Tuning a nanobody against a Burkholderia DUF1902 protein

A histidine sits on a strand near the end of a DUF1902 domain-containing protein from the Burkholderia cepacia complex, offering a ring that can both pack and hydrogen-bond. Our nanobody's site includes this residue, the target's N-terminal strand and a glycine-rich loop. All structures here are predicted, and every verdict on binding is computed from them rather than measured.

The target sequence: MGHDRASLVKVTIKREDGMLFAKSADLEGLFVCAATNEQLSKRLMQAIAKLASFTSGVEVRVDPVLEGGATASDRPIDKFIVHYAAA

The starting nanobody: EVQLVESGGGLVQPGGSLRLSCAASGRISSDGYMGWYRQAPGKGRELVAGIMLSGGNTGYADSVKGRFTISRDNAKNTLYLQMNSLRPEDTAVYYCAFLDFDAYDDNGLSFLYWGQGTLVTVSS

The two are predicted to dock like this:
Amino acid sequence: MGHDRASLVKVTIKREDGMLFAKSADLEGLFVCAATNEQLSKRLMQAIAKLASFTSGVEVRVDPVLEGGATASDRPIDKFIVHYAAA
Amino acid sequence: EVQLVESGGGLVQPGGSLRLSCAASGRISSDGYMGWYRQAPGKGRELVAGIMLSGGNTGYADSVKGRFTISRDNAKNTLYLQMNSLRPEDTAVYYCAFLDFDAYDDNGLSFLYWGQGTLVTVSS
Repeated sequence: MGHDRASLVKVTIKREDGMLFAKSADLEGLFVCAATNEQLSKRLMQAIAKLASFTSGVEVRVDPVLEGGATASDRPIDKFIVHYAAA
Repeated sequence: EVQLVESGGGLVQPGGSLRLSCAASGRISSDGYMGWYRQAPGKGRELVAGIMLSGGNTGYADSVKGRFTISRDNAKNTLYLQMNSLRPEDTAVYYCAFLDFDAYDDNGLSFLYWGQGTLVTVSS
């Protein structure tokens, strides 16, 4: 019973002078900056989707990996699930 | 081969509660991610809660934080979603998912397994 194909994209996030910068060894060419965690996550999902779709030649959907404390967290999201459309 | 079977969906009034279950059969690796997705009519599937298997870390989408709780019973190989304070916008088909970090296909992609879904309707 196989289902979809997916990949895990891990990003490295650094804070410098009130800005967040993200890149990934899992997806060459990914570079994103933003002022807030929410903005960074949104921009990352958009950038990852574009790069992964370009490289694979199919539409992709990107979801964040949700993890953190039980009471919610403002930590930046640094792992993303890329779902690849079936050919 | 992993199979996932959801249960616990139904019709509930706003403010009510439901507990969803996802029974997993087959081998569940020690390194992976399990989560609950939902899909409202005419909308895309969205991840609402997840748990990292290697550390037990849980996380939630902003729309459900403080209302939903994900948990796992390793002895029974079952994932749960406790849904409280339900709202009409929570109406959706809820899917259990397992992303296996220990297995890859020939292209280096991980397998993502889905259940059949269980319908939750929140309406007065």

Numbering runs sequentially along each chain, without an antibody scheme. The histidine is target H83, met by binder Y37, L112 and W114. Each candidate makes changes to the running best, initially the starting nanobody.

1. What comes of M to R at position 52 and N to W at position 57? In CDR2, M52 rests against target E67, while N57 grazes target E67 and G68. Predicted binding is reduced. Arginine might seem a natural partner for glutamate, but no reliable pose emerges to show what either new side chain does.

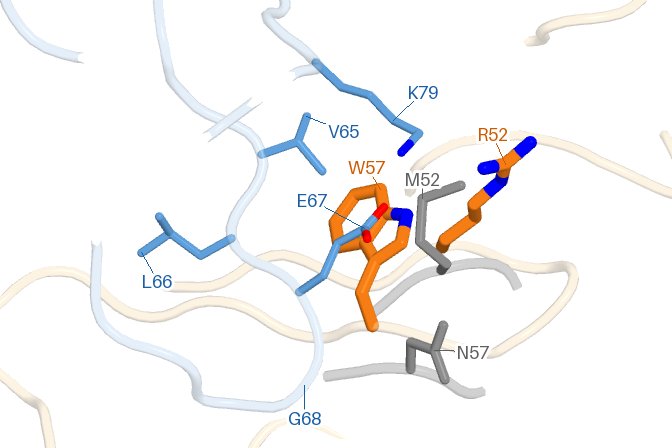
Binder M to R at position 52 and N to W at position 57, old side chains gray and new orange, with target V65 to G68 and K79 in blue. The close-ups each come from a single predicted structure, whose polar contacts are dashed; the description keeps to bonds found in a majority of the models.

2. How about G to D at position 59 with D to G at position 105? G59 in CDR2 skims the target loop from L66 to G68, and D105 in CDR3 forms a salt bridge with target R5. The pair is computed to be unfavorable. The complex is uncertain, but losing the charge pair or placing an acid near target E67 could be responsible.

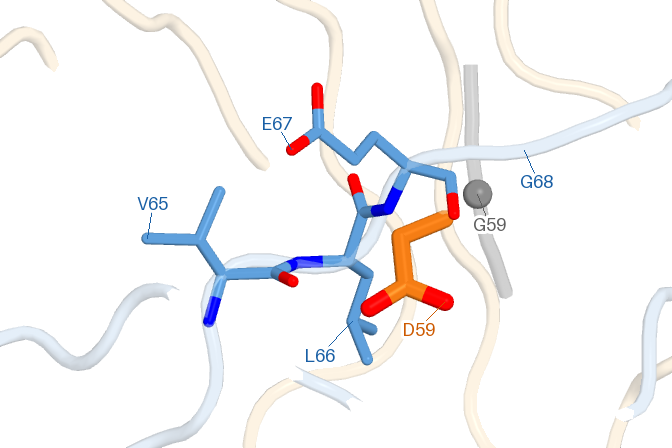
Binder G to D at position 59, overlaid on the earlier pose beside target V65 to G68.

3. What if CDR3 takes L to R at position 112 and Y to F at position 113? L112 pairs its backbone with target D4 and leans on target A6 and H83, while Y113 brushes target H3. This candidate is less likely to bind, by the model. Its placement is unclear, though arginine may be too long for the space beside H83.

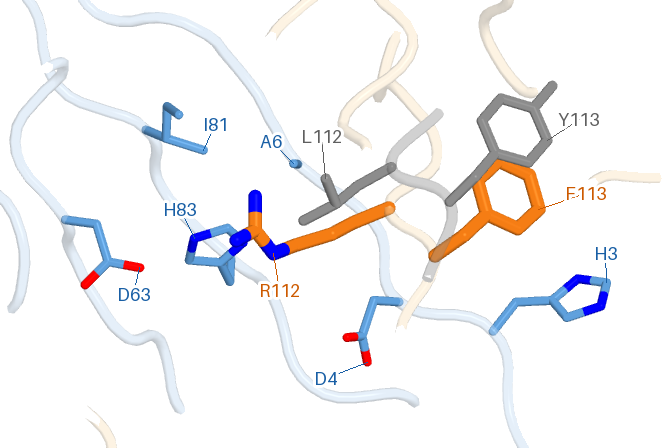
Binder L to R at position 112 and Y to F at position 113, with target H3, D4, A6 and H83.

4. Does G to N at position 59, with F to S at position 111, make a difference? G59 lies lightly along the target loop, as F111 does along target D4 and R5. The changes are predicted to impair binding. No dependable pose results, but a second setback involving position 59 suggests little room for a side chain there.

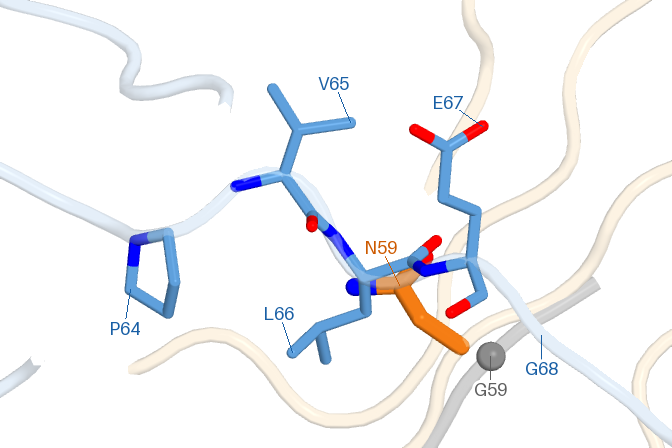
Binder G to N at position 59, overlaid on the earlier pose beside target P64 to G68.

5. What follows from Y to D at position 33 and T to G at position 58? Y33 in CDR1 covers target V65 and I81 and hydrogen-bonds to the target's L66 backbone, while T58 pairs backbones with target G68. The nanobody is predicted to bind more weakly. The geometry is unresolved, but a charged aspartate probably suits that greasy patch poorly.

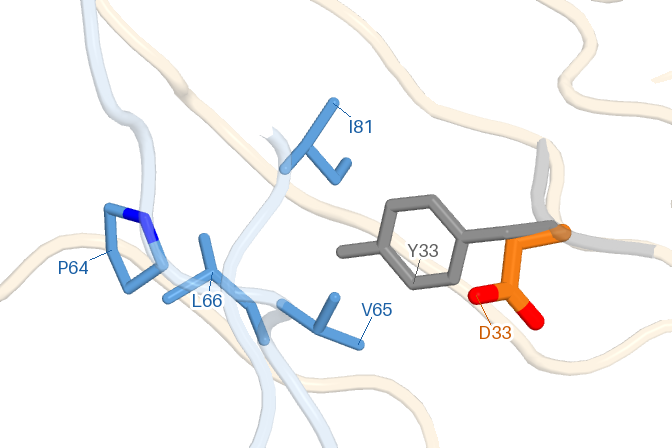
Binder Y to D at position 33, overlaid on the earlier pose with target V65, L66 and I81.

6. How do two aromatics fare, G to Y at position 59 and L to W at position 109? G59 borders the target loop, and L109 sits against target R5, A6 and Y84. Predicted binding falls. Either large ring could crowd its neighbors, and there is no trustworthy structure to tell which.

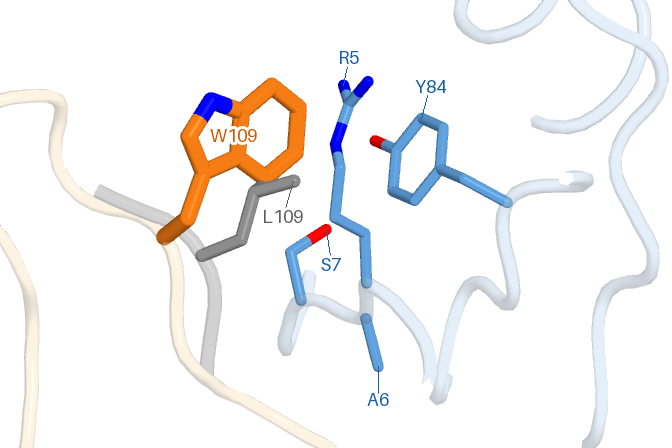
Binder L to W at position 109, with target R5, A6, S7 and Y84.

7. What happens with F to Y at position 111 and Y to P at position 113? F111 only grazes target D4 and R5, and Y113 target H3. Predicted binding is essentially unchanged, so neither is kept. Y111 settles against target H3 and R5, and P113 brushes target G2 and H3. Elsewhere, gains such as a backbone bond from binder G59 to target L66 may offset D105's lost packing on target R5.

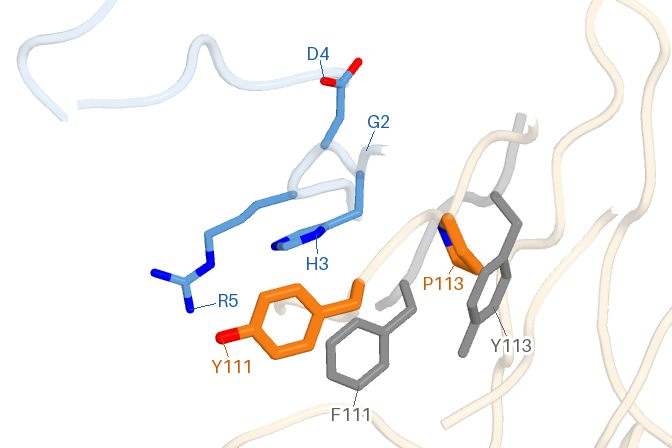
Binder F to Y at position 111 and Y to P at position 113, with target G2 to R5.

8. Does N to S at position 107 matter? This CDR3 asparagine has no lasting contact with the target. The change is computed to be about neutral and is left behind. S107 just reaches target R5, and binder Y37 gains a hydrogen bond to target D63, so an added contact need not bring a predicted benefit.

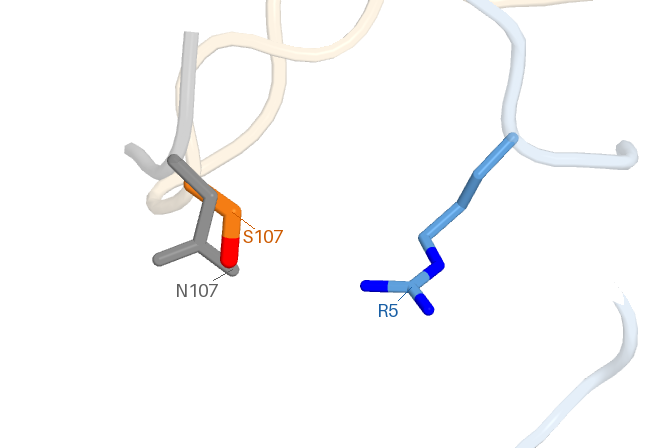
Binder N to S at position 107, with target R5.

9. What about Y to H at position 33 alongside G to Y at position 59? Y33 lies over target V65 and I81, with G59 beside the adjoining loop. The combination is predicted to impair binding. No convincing pose is found. Histidine offers less hydrophobic surface, but every candidate so far that replaces G59 has also lost ground, so either change could be the cause.

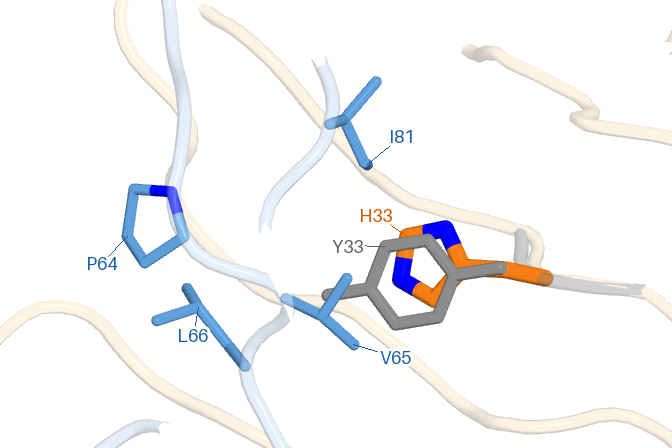
Binder Y to H at position 33, overlaid on the earlier pose with target V65, L66 and I81.

10. What does L to N at position 112 do alone? The leucine touches target A6 and H83, and its backbone bonds to target D4. Predicted binding is greatly improved, and this becomes the running best. N112 keeps the backbone bond and adds hydrogen bonds to target D4 and H83, although binder M52 leaves target E67. A small amide probably satisfies these polar neighbors in a way leucine cannot.

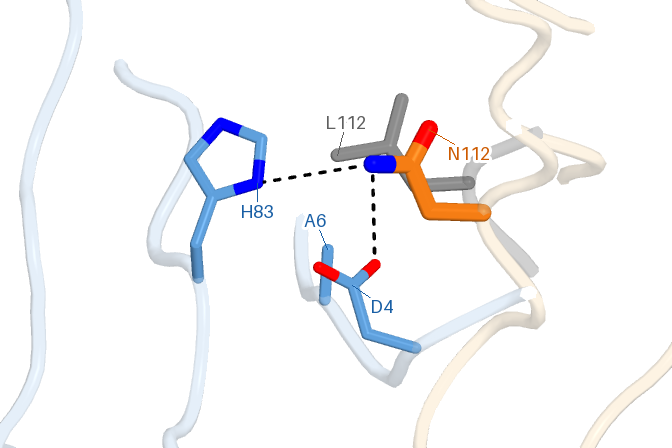
Binder L to N at position 112, with target D4, A6 and H83.

11. What is the effect of Y to F at position 33 and F to Y at position 111? Y33 bonds to the target's L66 backbone, and F111 now rests on target H3 and R5. The swap is computed to be strongly unfavorable. The pose is unreliable, but since Y111 is tolerated in candidate 7, suspicion falls on losing Y33's hydroxyl and its hydrogen bond.

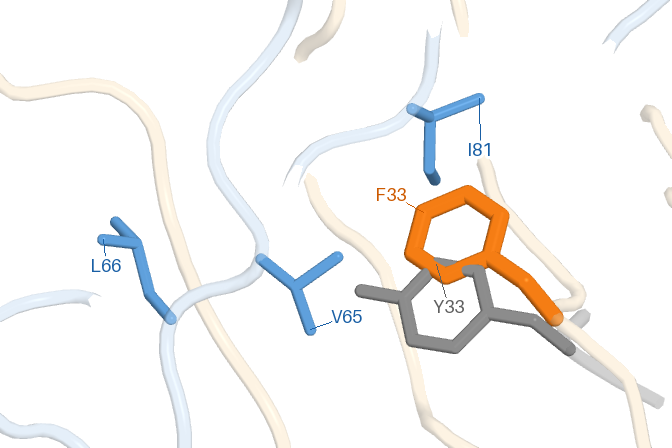
Binder Y to F at position 33, with target V65, L66 and I81.

12. Where do L to K at position 109 and S to N at position 110 lead? L109 contacts target R5 and Y84, and S110 pairs backbones with target A6. This candidate is predicted to bind more tightly, and both changes carry forward. The new residues keep those contacts, while binder Y37, N112 and W114 gain packing on target H83, A6 and D4, respectively. The interface may seat more snugly, though neither change can be credited alone.

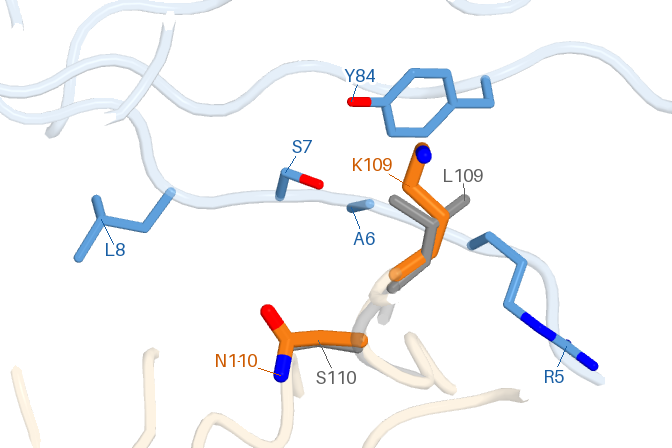
Binder L to K at position 109 and S to N at position 110, with target R5 to L8 and Y84.

13. How does the design respond to T to S at position 58 and G to A at position 108? T58 bonds through its backbone to target G68, and G108 skims target S7. Predicted binding is sharply reduced. S58 keeps its bond, but A108 loses touch with the target, binder D105 loses its salt bridge to target R5, and binder Y37 stops packing against target H83. Perhaps CDR3 needs glycine's flexibility here.

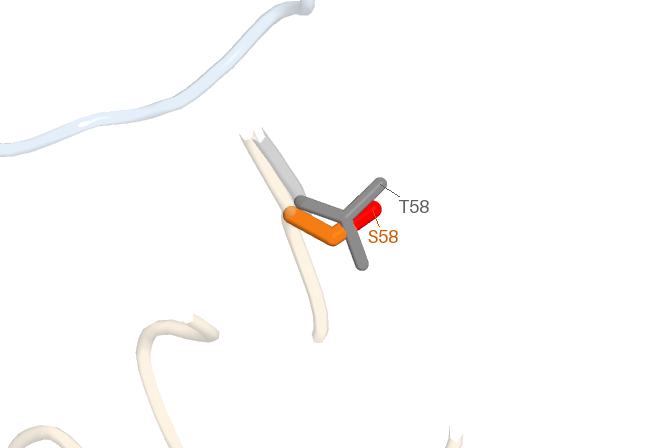
Binder T to S at position 58, with no target residue near enough to draw.

14. And Y to S at position 33 with T to V at position 58? Y33 spans target V65, L66 and I81, and T58 holds target G68. By the model, this nanobody is far less likely to bind. It finds no settled pose, plausibly because serine can neither cover the hydrophobic patch nor reach as far as tyrosine's hydroxyl.

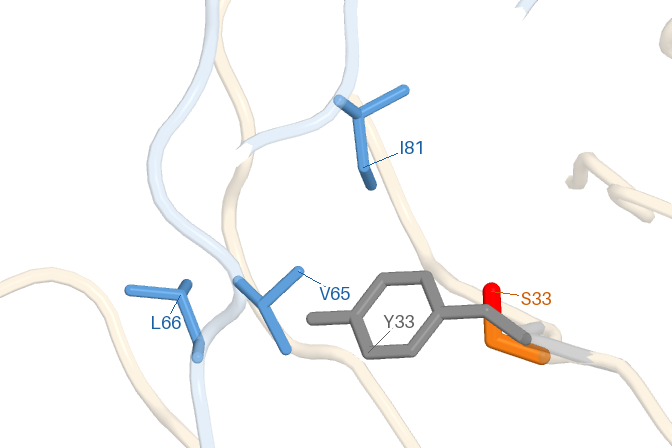
Binder Y to S at position 33, overlaid on the earlier pose with target V65, L66 and I81.

15. What results from L to I at position 99 and Y to D at position 113? In the running best, L99 nestles against target A6 and I81, and Y113 against target H3. The pair is predicted to impair binding severely. With the structure in doubt, isoleucine's different branching and a new acid near target D4 are both possible causes.

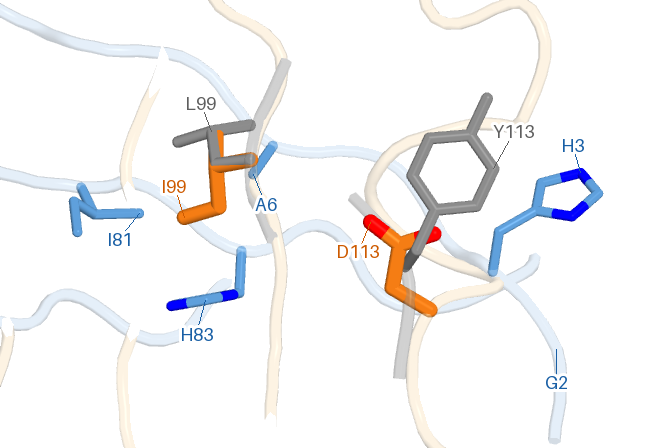
Binder L to I at position 99 and Y to D at position 113, overlaid on the earlier pose with target H3, A6 and I81.

16. How do D to Y at position 105 and Y to V at position 113 play out? D105 pairs its charge with target R5, and Y113 lies against target H3. Predicted binding is much reduced. No firm pose emerges, but as in candidate 2, removing the salt bridge is a likely contributor.

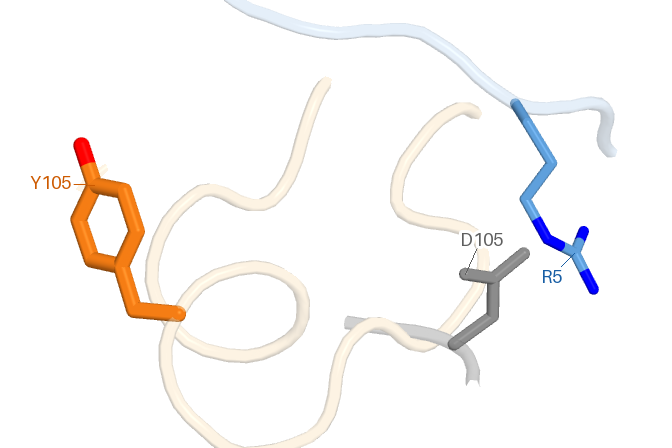
Binder D to Y at position 105, overlaid on the earlier pose with target R5.

17. What if the leucines return, with K to L at position 109 and N to L at position 112? K109 touches target R5 and Y84, while N112 hydrogen-bonds to target D4 and touches target A6. The result is predicted to bind far more weakly. L109 keeps the same partners, whereas L112 packs against target D4, A6 and H83 without the side-chain hydrogen bond. Together with candidate 10, this points to position 112.

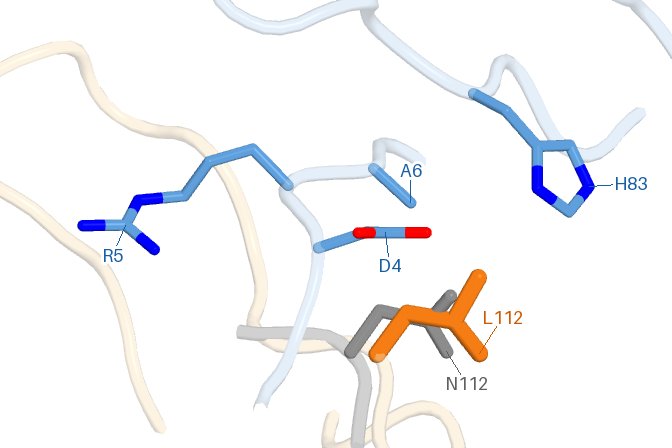
Binder N to L at position 112, with target D4, R5, A6 and H83.

18. What do G to L at position 50 and N to F at position 112 bring? G50 in CDR2 grazes target L66, and N112 bonds to target D4. They are computed to be highly unfavorable. The arrangement is uncertain, but both add bulk, and phenylalanine cannot supply the amide's hydrogen bond, which probably matters.

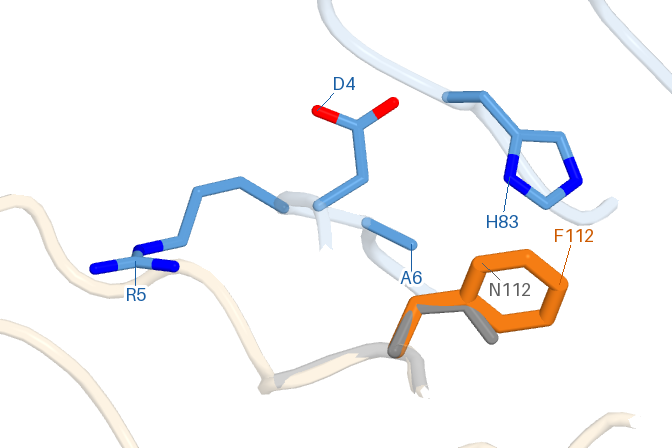
Binder N to F at position 112, with target D4, R5, A6 and H83.

19. How do D to N at position 31 and F to L at position 101 fare? D31 in CDR1 makes no consistent target contact, and F101 in CDR3 leans on target L8. Predicted binding is improved, making this the running best. N31 stays clear of the target, L101 still meets L8, and binder T58 gains a backbone bond to target G69. These contacts do not reveal which change helps.

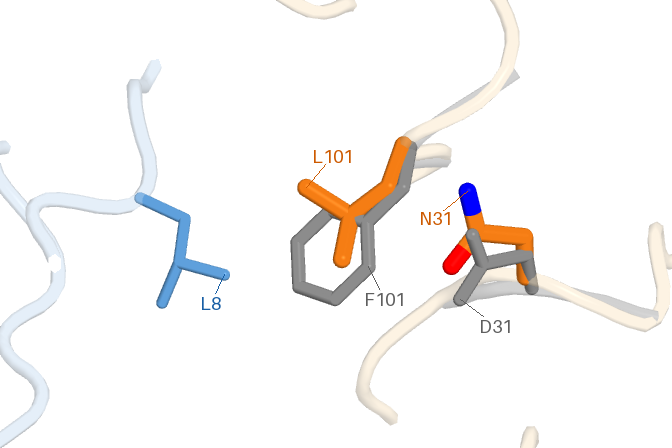
Binder F to L at position 101 and D to N at position 31, with target L8.

Candidate 19 is the best overall. It carries N31, L101, K109, N110 and N112, and is predicted to bind far more tightly than the start.

Its sequence: EVQLVESGGGLVQPGGSLRLSCAASGRISSNGYMGWYRQAPGKGRELVAGIMLSGGNTGYADSVKGRFTISRDNAKNTLYLQMNSLRPEDTAVYYCAFLDLDAYDDNGKNFNYWGQGTLVTVSS

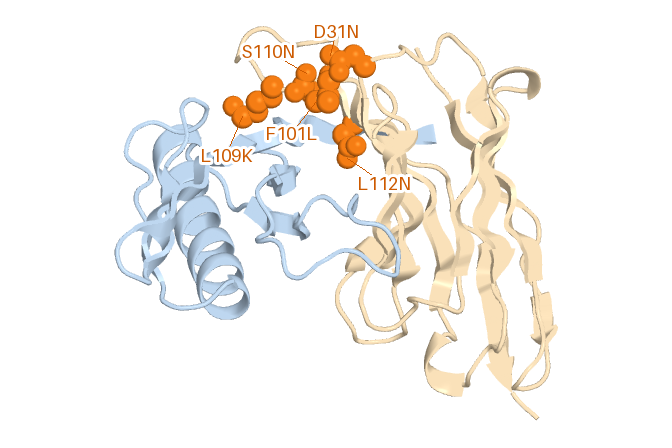
The final complex, target pale blue and binder pale orange, with side chains that differ from the start as orange spheres.

The predictions favor a binder whose CDR3 runs along the target's N-terminal strand, with positions 110 and 112 pairing backbones with target A6 and D4. The clearest preference is for a small amide at 112, able to hydrogen-bond to target D4. Binder Y37 and W114 hold target H83, though neither is varied.

Paired changes suggest further preferences: tyrosine at 33 for target V65, I81 and the L66 backbone, an acid at 105 for target R5, and leucine at 99 for target A6 and I81. Leucine at 101 suffices against target L8, and lysine fits at 109. The predictions favor keeping glycine at 59, and more tentatively at 50 and 108, while avoiding any replacement of Y33, loss of the salt bridge, or a bulky or greasy side chain at 112.